# Nanobody mutants against Mini-ribonuclease 3

The target is Mini-ribonuclease 3 from Bacillota.

Target sequence: MVERIVNQQEKAYRLPPLTLAYVGDAVWELAVRHYLVENGETQPRRLHRLAVERVRAKSQADRLRQIREELSDQEREVVRRGRNAKSNSIPRSASVADYRASTGIEALLGYLYLADQKERLNEILQLLLQVEETDKQ

Starting nanobody, numbered sequentially rather than by an antibody scheme: DVQLVESGGGLVQAGGSLRLSCAASGFILSDLMTYWGRQAPGKGREWVSGISKSGSPFAYAKSVKGRFTISRDNAKNTLYLQMNNLKPEDTALYYCARTREDEVLFYYWGQGTQVTVSS

Structure prediction before any mutation:
């Protein structure tokens, strides 16, 4: 049991950051949709609009900045690796900085999911979901 | 085996205070993250605040920040929510929850305690 868990964590940690982010993108999307339904949103068009607002790169970047102090050193390193990962495809609707930050948090979520750190993943997801986006003023 | 039993709710006038308790059994509160949430009539569940394994509060909802305080008494295995300067919009069923170690995005919940704030 303990040895299997350690091996799973080591394998997940060694995955390419963009591979982690690929998984983490799906994890975040599911968490957002689940959260909105639990908050009472049942109309599909409104659910979609609210989910898109939260999953876009700017929103993820802002949420990461707000929770950075709650991350462990290892978790911050996974985020850093995701932020620094080279990508050939940056969406035209996102700044380079926002896209890199969103890739960093998606890499963290993908890592926690693949490393089977369910309690910590739940904790991080709640932190991300419960902070409010700081819009431009 | 896992039980969360909330108490301390009631009717209070706006500006008043209440302290909610959540007695846990079947697990040790300090072994995992726990939360207070609330649900107003006809609405979905809303997050209020969490507390880490180490006892550090986090992520107070903006609507309650500065007015509510989450805390934990490890000797009594009890989670608390101190609610000050209560407003009518705080009217809800308040429940405590813990993470599940075996499922992402799912929680164990208590049945809740009703808080009603009159204007």
């Amino acid at each position: 049991m303990v040895e299997r868990i350690v091996n799973q964590q080591e394998k997940a940690y060694r995955l390419p950051p963009l591979t982690l982010a690929y998984v983490g993108d799906a994890v975040w999307e599911l968490a957002v949709r689940h959260y909105l339904v639990e908050n009472g949103e049942t109309q599909p068009r409104r659910l979609h609009r609210l989910a898109v607002e939260r999953v876009r790169a700017k929103s993820q970047a802002d949420r990461l900045r707000q929770i950075r102090e709650e991350l462990s050193d290892q978790e911050r390193e996974v985020v850093r690796r995701g932020r620094n990962a080279k990508s050939n495809s940056i969406p035209r609707s996102a700044s380079v900085a926002d896209y890199r930050a969103s890739t960093g948090i998606e890499a963290l979520l993908g890592y926690l999911y693949l490393a089977d750190q369910k309690e910590r993943l739940n904790e991080i997801l709640q932190l991300l979901l419960q902070v409010e986006e700081t819009d431009k003023q | 085996d896992v039980q969360l039993v909330e108490s301390g709710g009631g009717l209070v006038q706006a500006g008043g205070s209440l302290r909610l308790s959540c007695a846990a059994s079947g697990f040790i509160l300090s072994d995992l993250m726990t939360y207070w949430g609330r649900q107003a009539p006809g609405k979905g569940r809303e997050w209020v605040s969490g507390i880490s394994k180490s006892g550090s509060p986090f992520a107070y909802a903006k609507s309650v920040k500065g007015r509510f305080t989450i805390s934990r008494d490890n000797a009594k295995n009890t989670l608390y929510l101190q609610m000050n300067n209560l407003k009518p919009e705080d009217t809800a069923l308040y429940y405590c929850a813990r993470t599940r170690e075996d499922e992402v995005l799912f929680y164990y919940w208590g049945q809740g305690t009703q808080v009603t704030v009159s204007s």

All structures and effects on binding described here are computed predictions, not laboratory measurements.

## CDR1 and CDR3 along target residues 119 to 126

Mutant 1 combines M to V at position 33 with R to K at position 100. It is predicted to bind far less tightly than the starting design. Originally, M33 rests against target E123 and the R100 backbone hydrogen-bonds to target N122. The mutant cannot be placed reliably on the target, so its contacts offer no explanation. The starting design remains the running best.

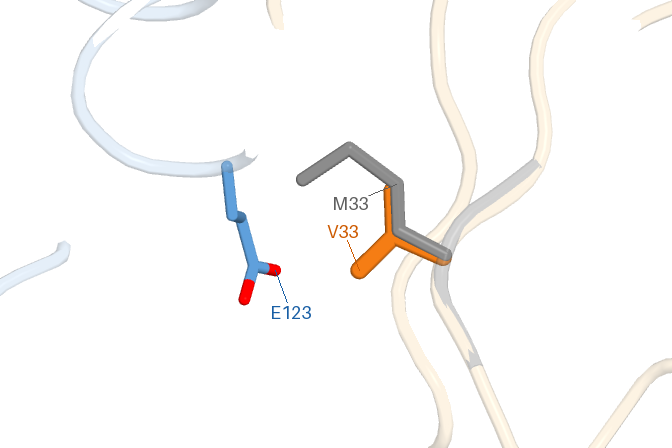
M to V at position 33 near target E123, overlaid on the earlier pose, with the old side chain gray, the new one orange and target residues blue. Here and below, any dashes link polar atoms that lie close in one sampled model; the discussion ignores those that don't recur across predictions.

Mutant 2 carries T to P at position 99, and the prediction is improved binding. T99 touches target N122, whereas proline also reaches target E119. Elsewhere, binder R98 gains a salt bridge to target E119, binder M33 meets target E70, and binder W47 meets target Y35. Proline restricts the backbone and may hold CDR3 in a suitable shape. This mutant becomes the running best.

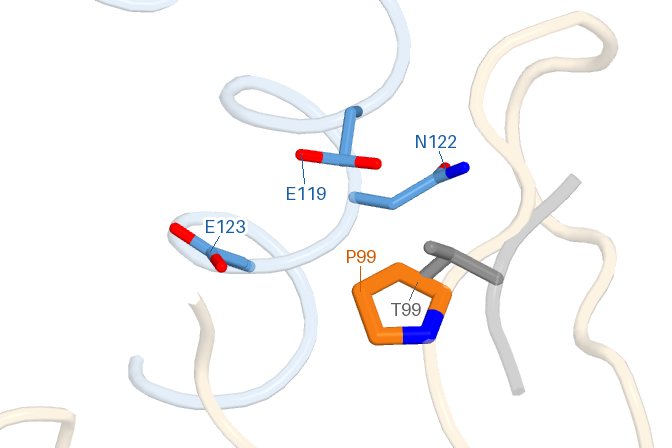
T to P at position 99, with target E119, N122 and E123.

Mutant 3 pairs D to S at position 102 with Y to R at position 107. Its computed affinity falls far behind that of the running best. D102 only grazes target K118, but Y107 hydrogen-bonds to target Q126 and the backbone of target N122. Replacing this tyrosine with a flexible, charged residue seems the likelier cause, although the mutations are not separated and no dependable binding arrangement emerges.

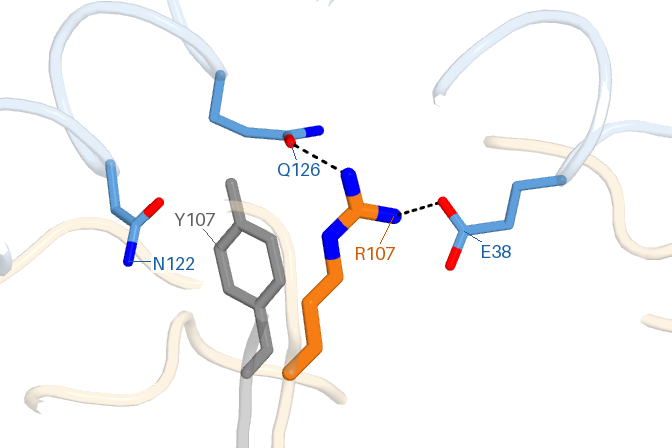
Y to R at position 107, with target E38, N122 and Q126.

With L to T at position 32 and E to Y at position 101, in mutant 4, predicted affinity decreases sharply. Y101 still lies against target E119 and removes a clash of like charges. T32 trades leucine's contact with target E119 for a hydrogen bond to target E123. Binder Y35 gains contact with target Q130, but binder M33 loses its backbone hydrogen bond to target E123, which may outweigh these apparent gains.

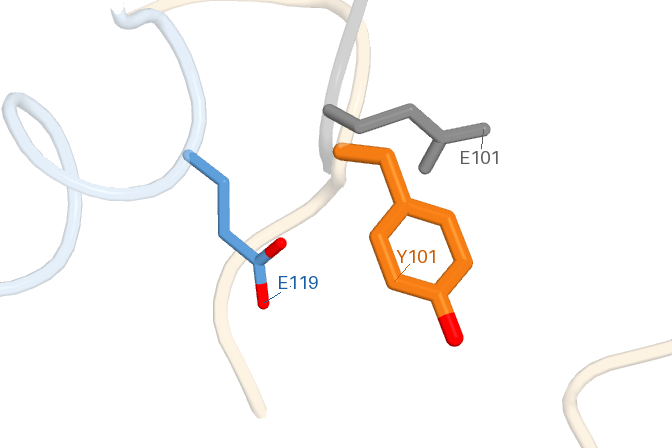
E to Y at position 101, with target E119.

Taken alone, L to Q at position 32 gives mutant 5, which is expected to bind much less tightly than the running best. Glutamine hydrogen-bonds to target E119, which leucine simply leans on. Neighboring binder M33 again loses its backbone bond to target E123, along with its contact to target E70. Both polar replacements at position 32 thus accompany the same loss, suggesting that leucine helps position CDR1.

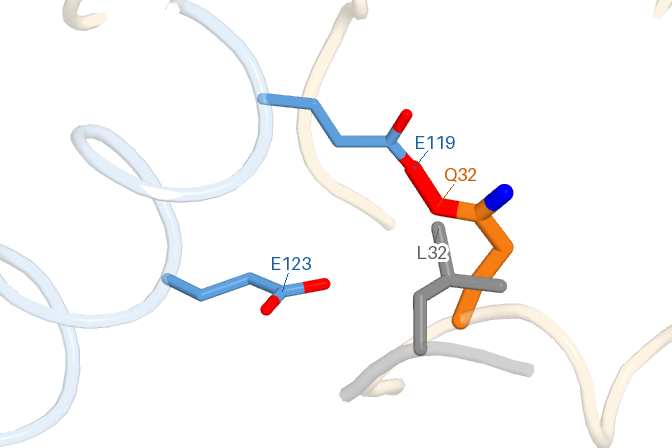
L to Q at position 32, with target E119 and E123.

## CDR2 and the CDR3 backbone

For mutant 6, A to V at position 59, the model returns severely impaired binding. Both residues sit against target Q130, so the contacts do not explain the difference. A branched side chain may be too bulky here. Mutant 2 is still the running best.

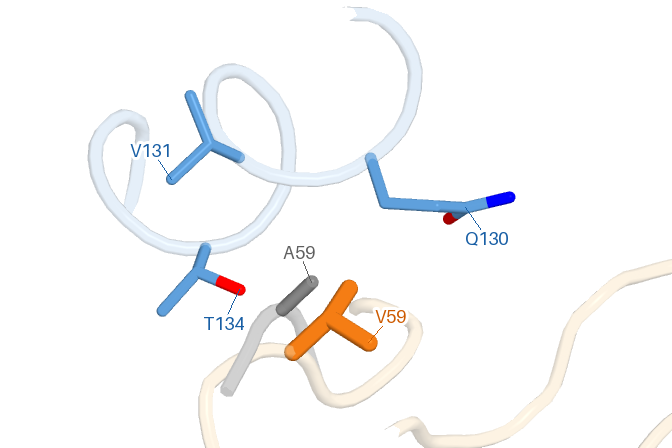
A to V at position 59, with target Q130, V131 and T134.

Mutant 7 introduces S to N at position 52 and R to H at position 100. Its modelled affinity comes out ahead, and both mutations are carried forward. Serine scarcely reaches target E70, while the longer asparagine lies against it and forms a hydrogen bond. H100 keeps the backbone bond to target N122. Binder P99 shifts its contact from target N122 to E123, binder F58 meets target Q130, and binder D102 gains a backbone hydrogen bond to target K118. This comparison cannot credit either mutation individually.

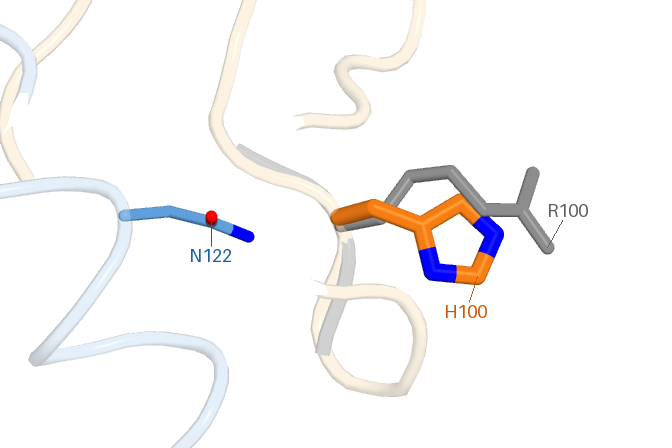
R to H at position 100, with target N122.

As a result of H to R at position 100 and F to G at position 106, predicted affinity increases, making mutant 8 the running best. Both positions hydrogen-bond to target N122 through the backbone, before and after. Binder P99 gains contact with target E119 and binder V104 with target Y113, while the bond from binder D102 to target K118 disappears. Glycine permits backbone angles that phenylalanine disfavors and could let the loop settle more closely.

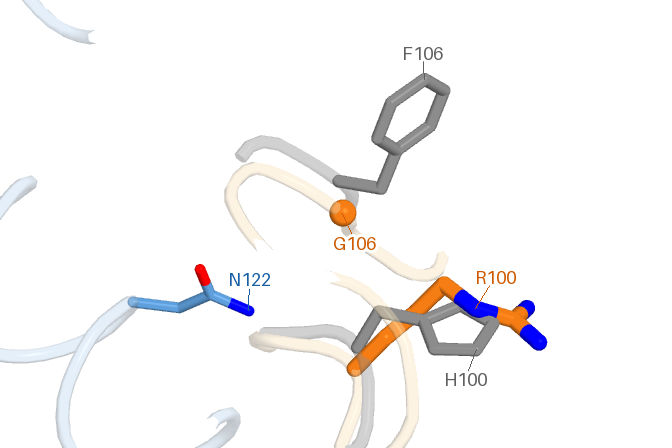
H to R at position 100 and F to G at position 106, with target N122.

Mutant 9, with only N to S at position 52, is predicted to bind about as tightly as the running best. The hydrogen bond to target E70 gives way to a glancing contact, so it appears to contribute little here. Because this mutant differs from mutant 2 only by G106, it also points to the glycine as a source of the earlier gain. The running best keeps N52.

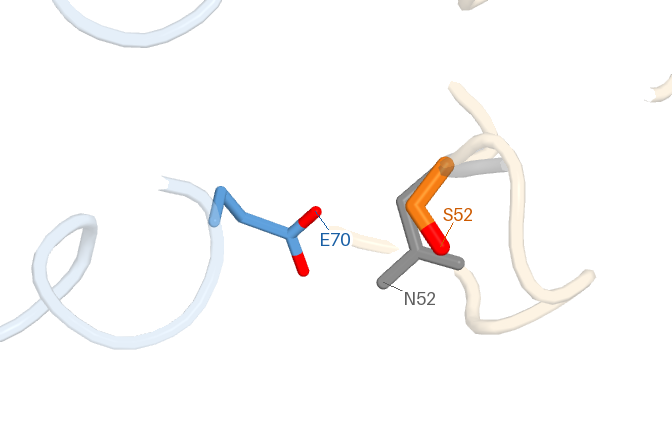
N to S at position 52, with target E70.

## Nonpolar contacts and the polar residues around them

Mutant 10 joins Y to T at position 35 with L to N at position 105, and computed binding is greatly impaired. L105 nestles among target L30, A31, H34 and L125. Asparagine retains only A31 from this group, although the backbone bond to target N122 survives. Binder Y35 lies against target Q126, which the shorter threonine hardly reaches. The hydrogen bond from binder Y107 to target Q126 and the salt bridge from binder K53 to target E123 also vanish. A polar amide probably suits the largely nonpolar site around position 105 poorly, but either mutation could contribute.

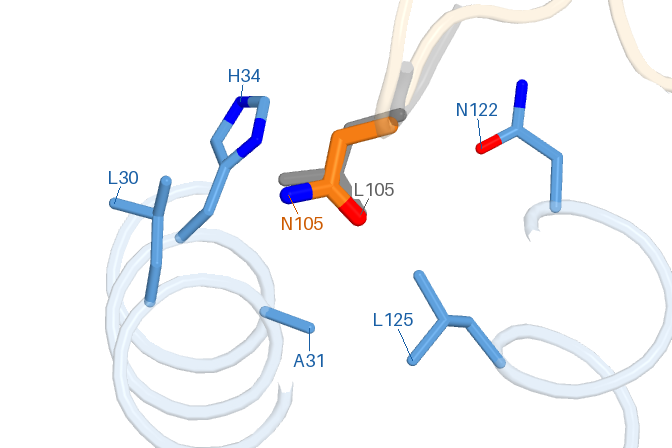
L to N at position 105, with target L30, A31, H34, N122 and L125.

Mutant 11 has F to W at position 58 and R to Y at position 100. Its predicted affinity trails the running best by a wide margin. F58 touches target L127 and Q130. Tryptophan spreads across target I67, E70, L127 and V131 and hydrogen-bonds to the L127 backbone, while binder M33 loses contact with target E70. Y100 preserves the backbone bond to target N122. The contacts do not readily explain the result, though the larger ring may crowd M33, or tyrosine may disturb CDR3.

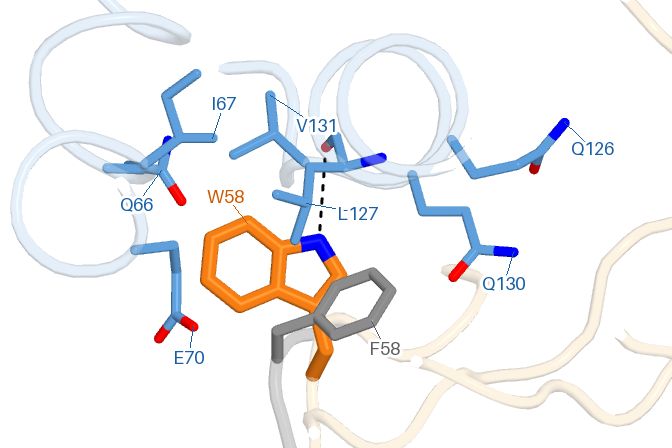
F to W at position 58, with target residues including I67, E70, L127, Q130 and V131.

After P to S at position 99 and Y to M at position 107, in mutant 12, modelled affinity roughly holds. S99 touches target N122 in place of E119 and E123. Methionine stays against target Q126 but lacks tyrosine's hydrogen bonds. Binder K53 loses its salt bridge to target E123, while binder W47 gains a hydrogen bond to target Q126, perhaps in compensation. Neither mutation is carried forward.

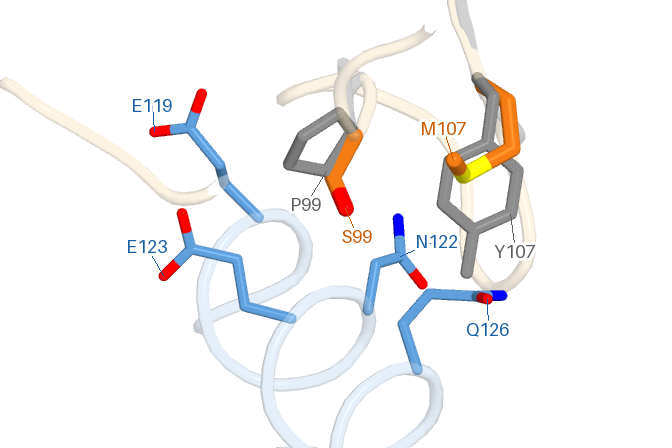
P to S at position 99 and Y to M at position 107, with target E119, N122, E123 and Q126.

Mutant 13, with V to W at position 104 and L to V at position 105, is expected to bind far less tightly than the running best. W104 keeps valine's contacts with target Y113, K118 and L121 and adds target D116. V105 gains a backbone hydrogen bond to target H34 but no longer reaches target L30 or L125. Those same leucine contacts are lost in mutant 10, which suggests that filling this site matters, although tryptophan's bulk may also be costly.

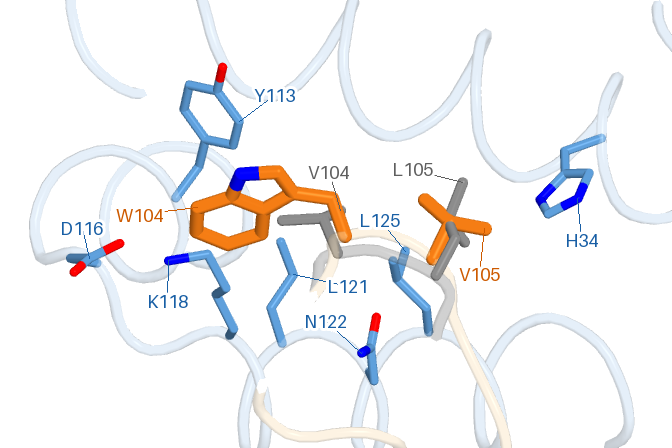
V to W at position 104 and L to V at position 105, with target H34, Y113, D116, K118, L121, N122 and L125.

The prediction for mutant 14, A to S at position 59, is essentially unaltered binding. Serine keeps alanine's contact with target Q130 and adds a hydrogen bond to it. Together with mutant 6, this suggests that small size matters more here than polarity. The running best retains alanine.

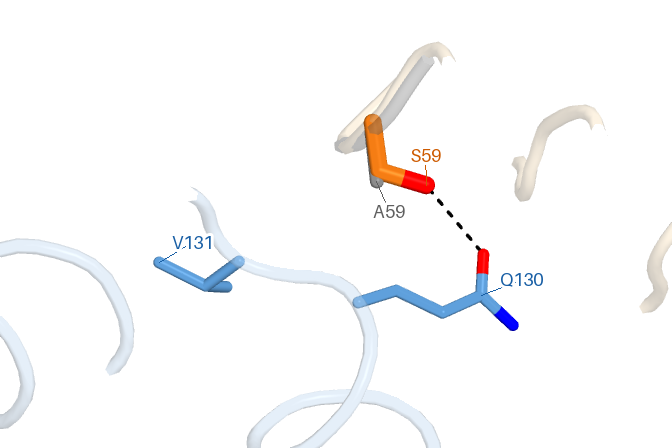
A to S at position 59, with target Q130 and V131.

Mutant 15 combines M to Y at position 33 with Y to F at position 107, and its computed affinity comes out about even with the running best. Y33 preserves methionine's contacts with target E123 and L127, including the backbone bond to E123, and now hydrogen-bonds to target E70. F107 remains against target Q126 without tyrosine's hydrogen bonds. Binder R45 and W47 gain contacts with target E38, while binder K53 loses its salt bridge to target E123. These changes may offset one another, and neither mutation is kept.

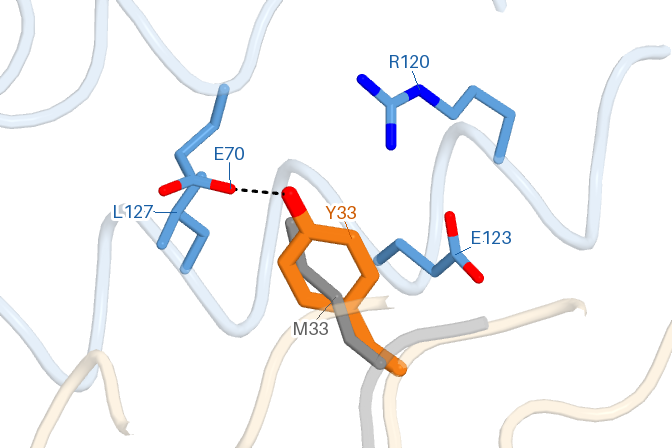
M to Y at position 33, with target E70, R120, E123 and L127.

With V to I at position 104, in mutant 16, predicted affinity holds about steady. Both side chains touch target Y113, K118 and L121, so the extra carbon seems to fit without adding anything. The running best keeps valine.

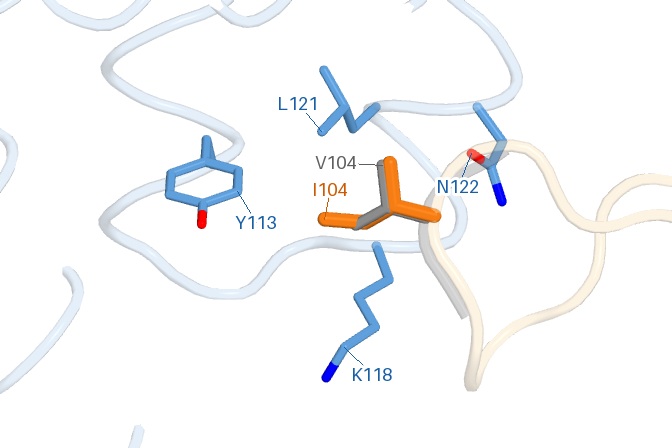
V to I at position 104, with target Y113, K118, L121 and N122.

## The interface as a whole

The overall best is mutant 8, which is predicted to bind far better than the starting design. It carries S to N at position 52, T to P at position 99 and F to G at position 106, with the original arginine restored at position 100.

Final sequence: DVQLVESGGGLVQAGGSLRLSCAASGFILSDLMTYWGRQAPGKGREWVSGINKSGSPFAYAKSVKGRFTISRDNAKNTLYLQMNNLKPEDTALYYCARPREDEVLGYYWGQGTQVTVSS

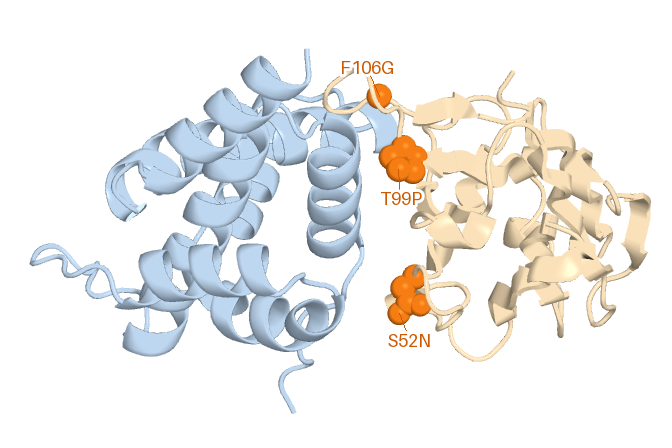
The final complex, with the target pale blue, the binder pale orange and the side chains that differ from the start as orange spheres.

The predictions favor a CDR3 whose backbone hydrogen-bonds to target N122 through binder positions 100, 103, 105 and 106. Proline at 99 and glycine at 106 appear to support this shape. Leucine is preferred at 105, where it reaches target L30 and L125, and either valine or isoleucine suits 104. Position 107 accepts a large, uncharged side chain against target Q126, and its hydrogen bonds appear dispensable in the combinations tried.

Outside CDR3, the predictions favor leucine at 32, an intact backbone bond from position 33 to target E123, and a small residue at 59. Binder Y35, W47 and F58 together cover target Q126, L127 and Q130, while binder R45, K53 and R98 pair with the acidic target residues E38, E123 and E119, respectively.

They disfavor polar replacements at 32 and valine at 59. With less certainty, because the evidence comes from paired mutations, they also disfavor shorter or polar residues at 105, arginine at 107 and tryptophan at 58 or 104. An added side-chain hydrogen bond at 32, 52 or 59 does not by itself improve predicted binding, so loop shape and side-chain fit appear to matter more.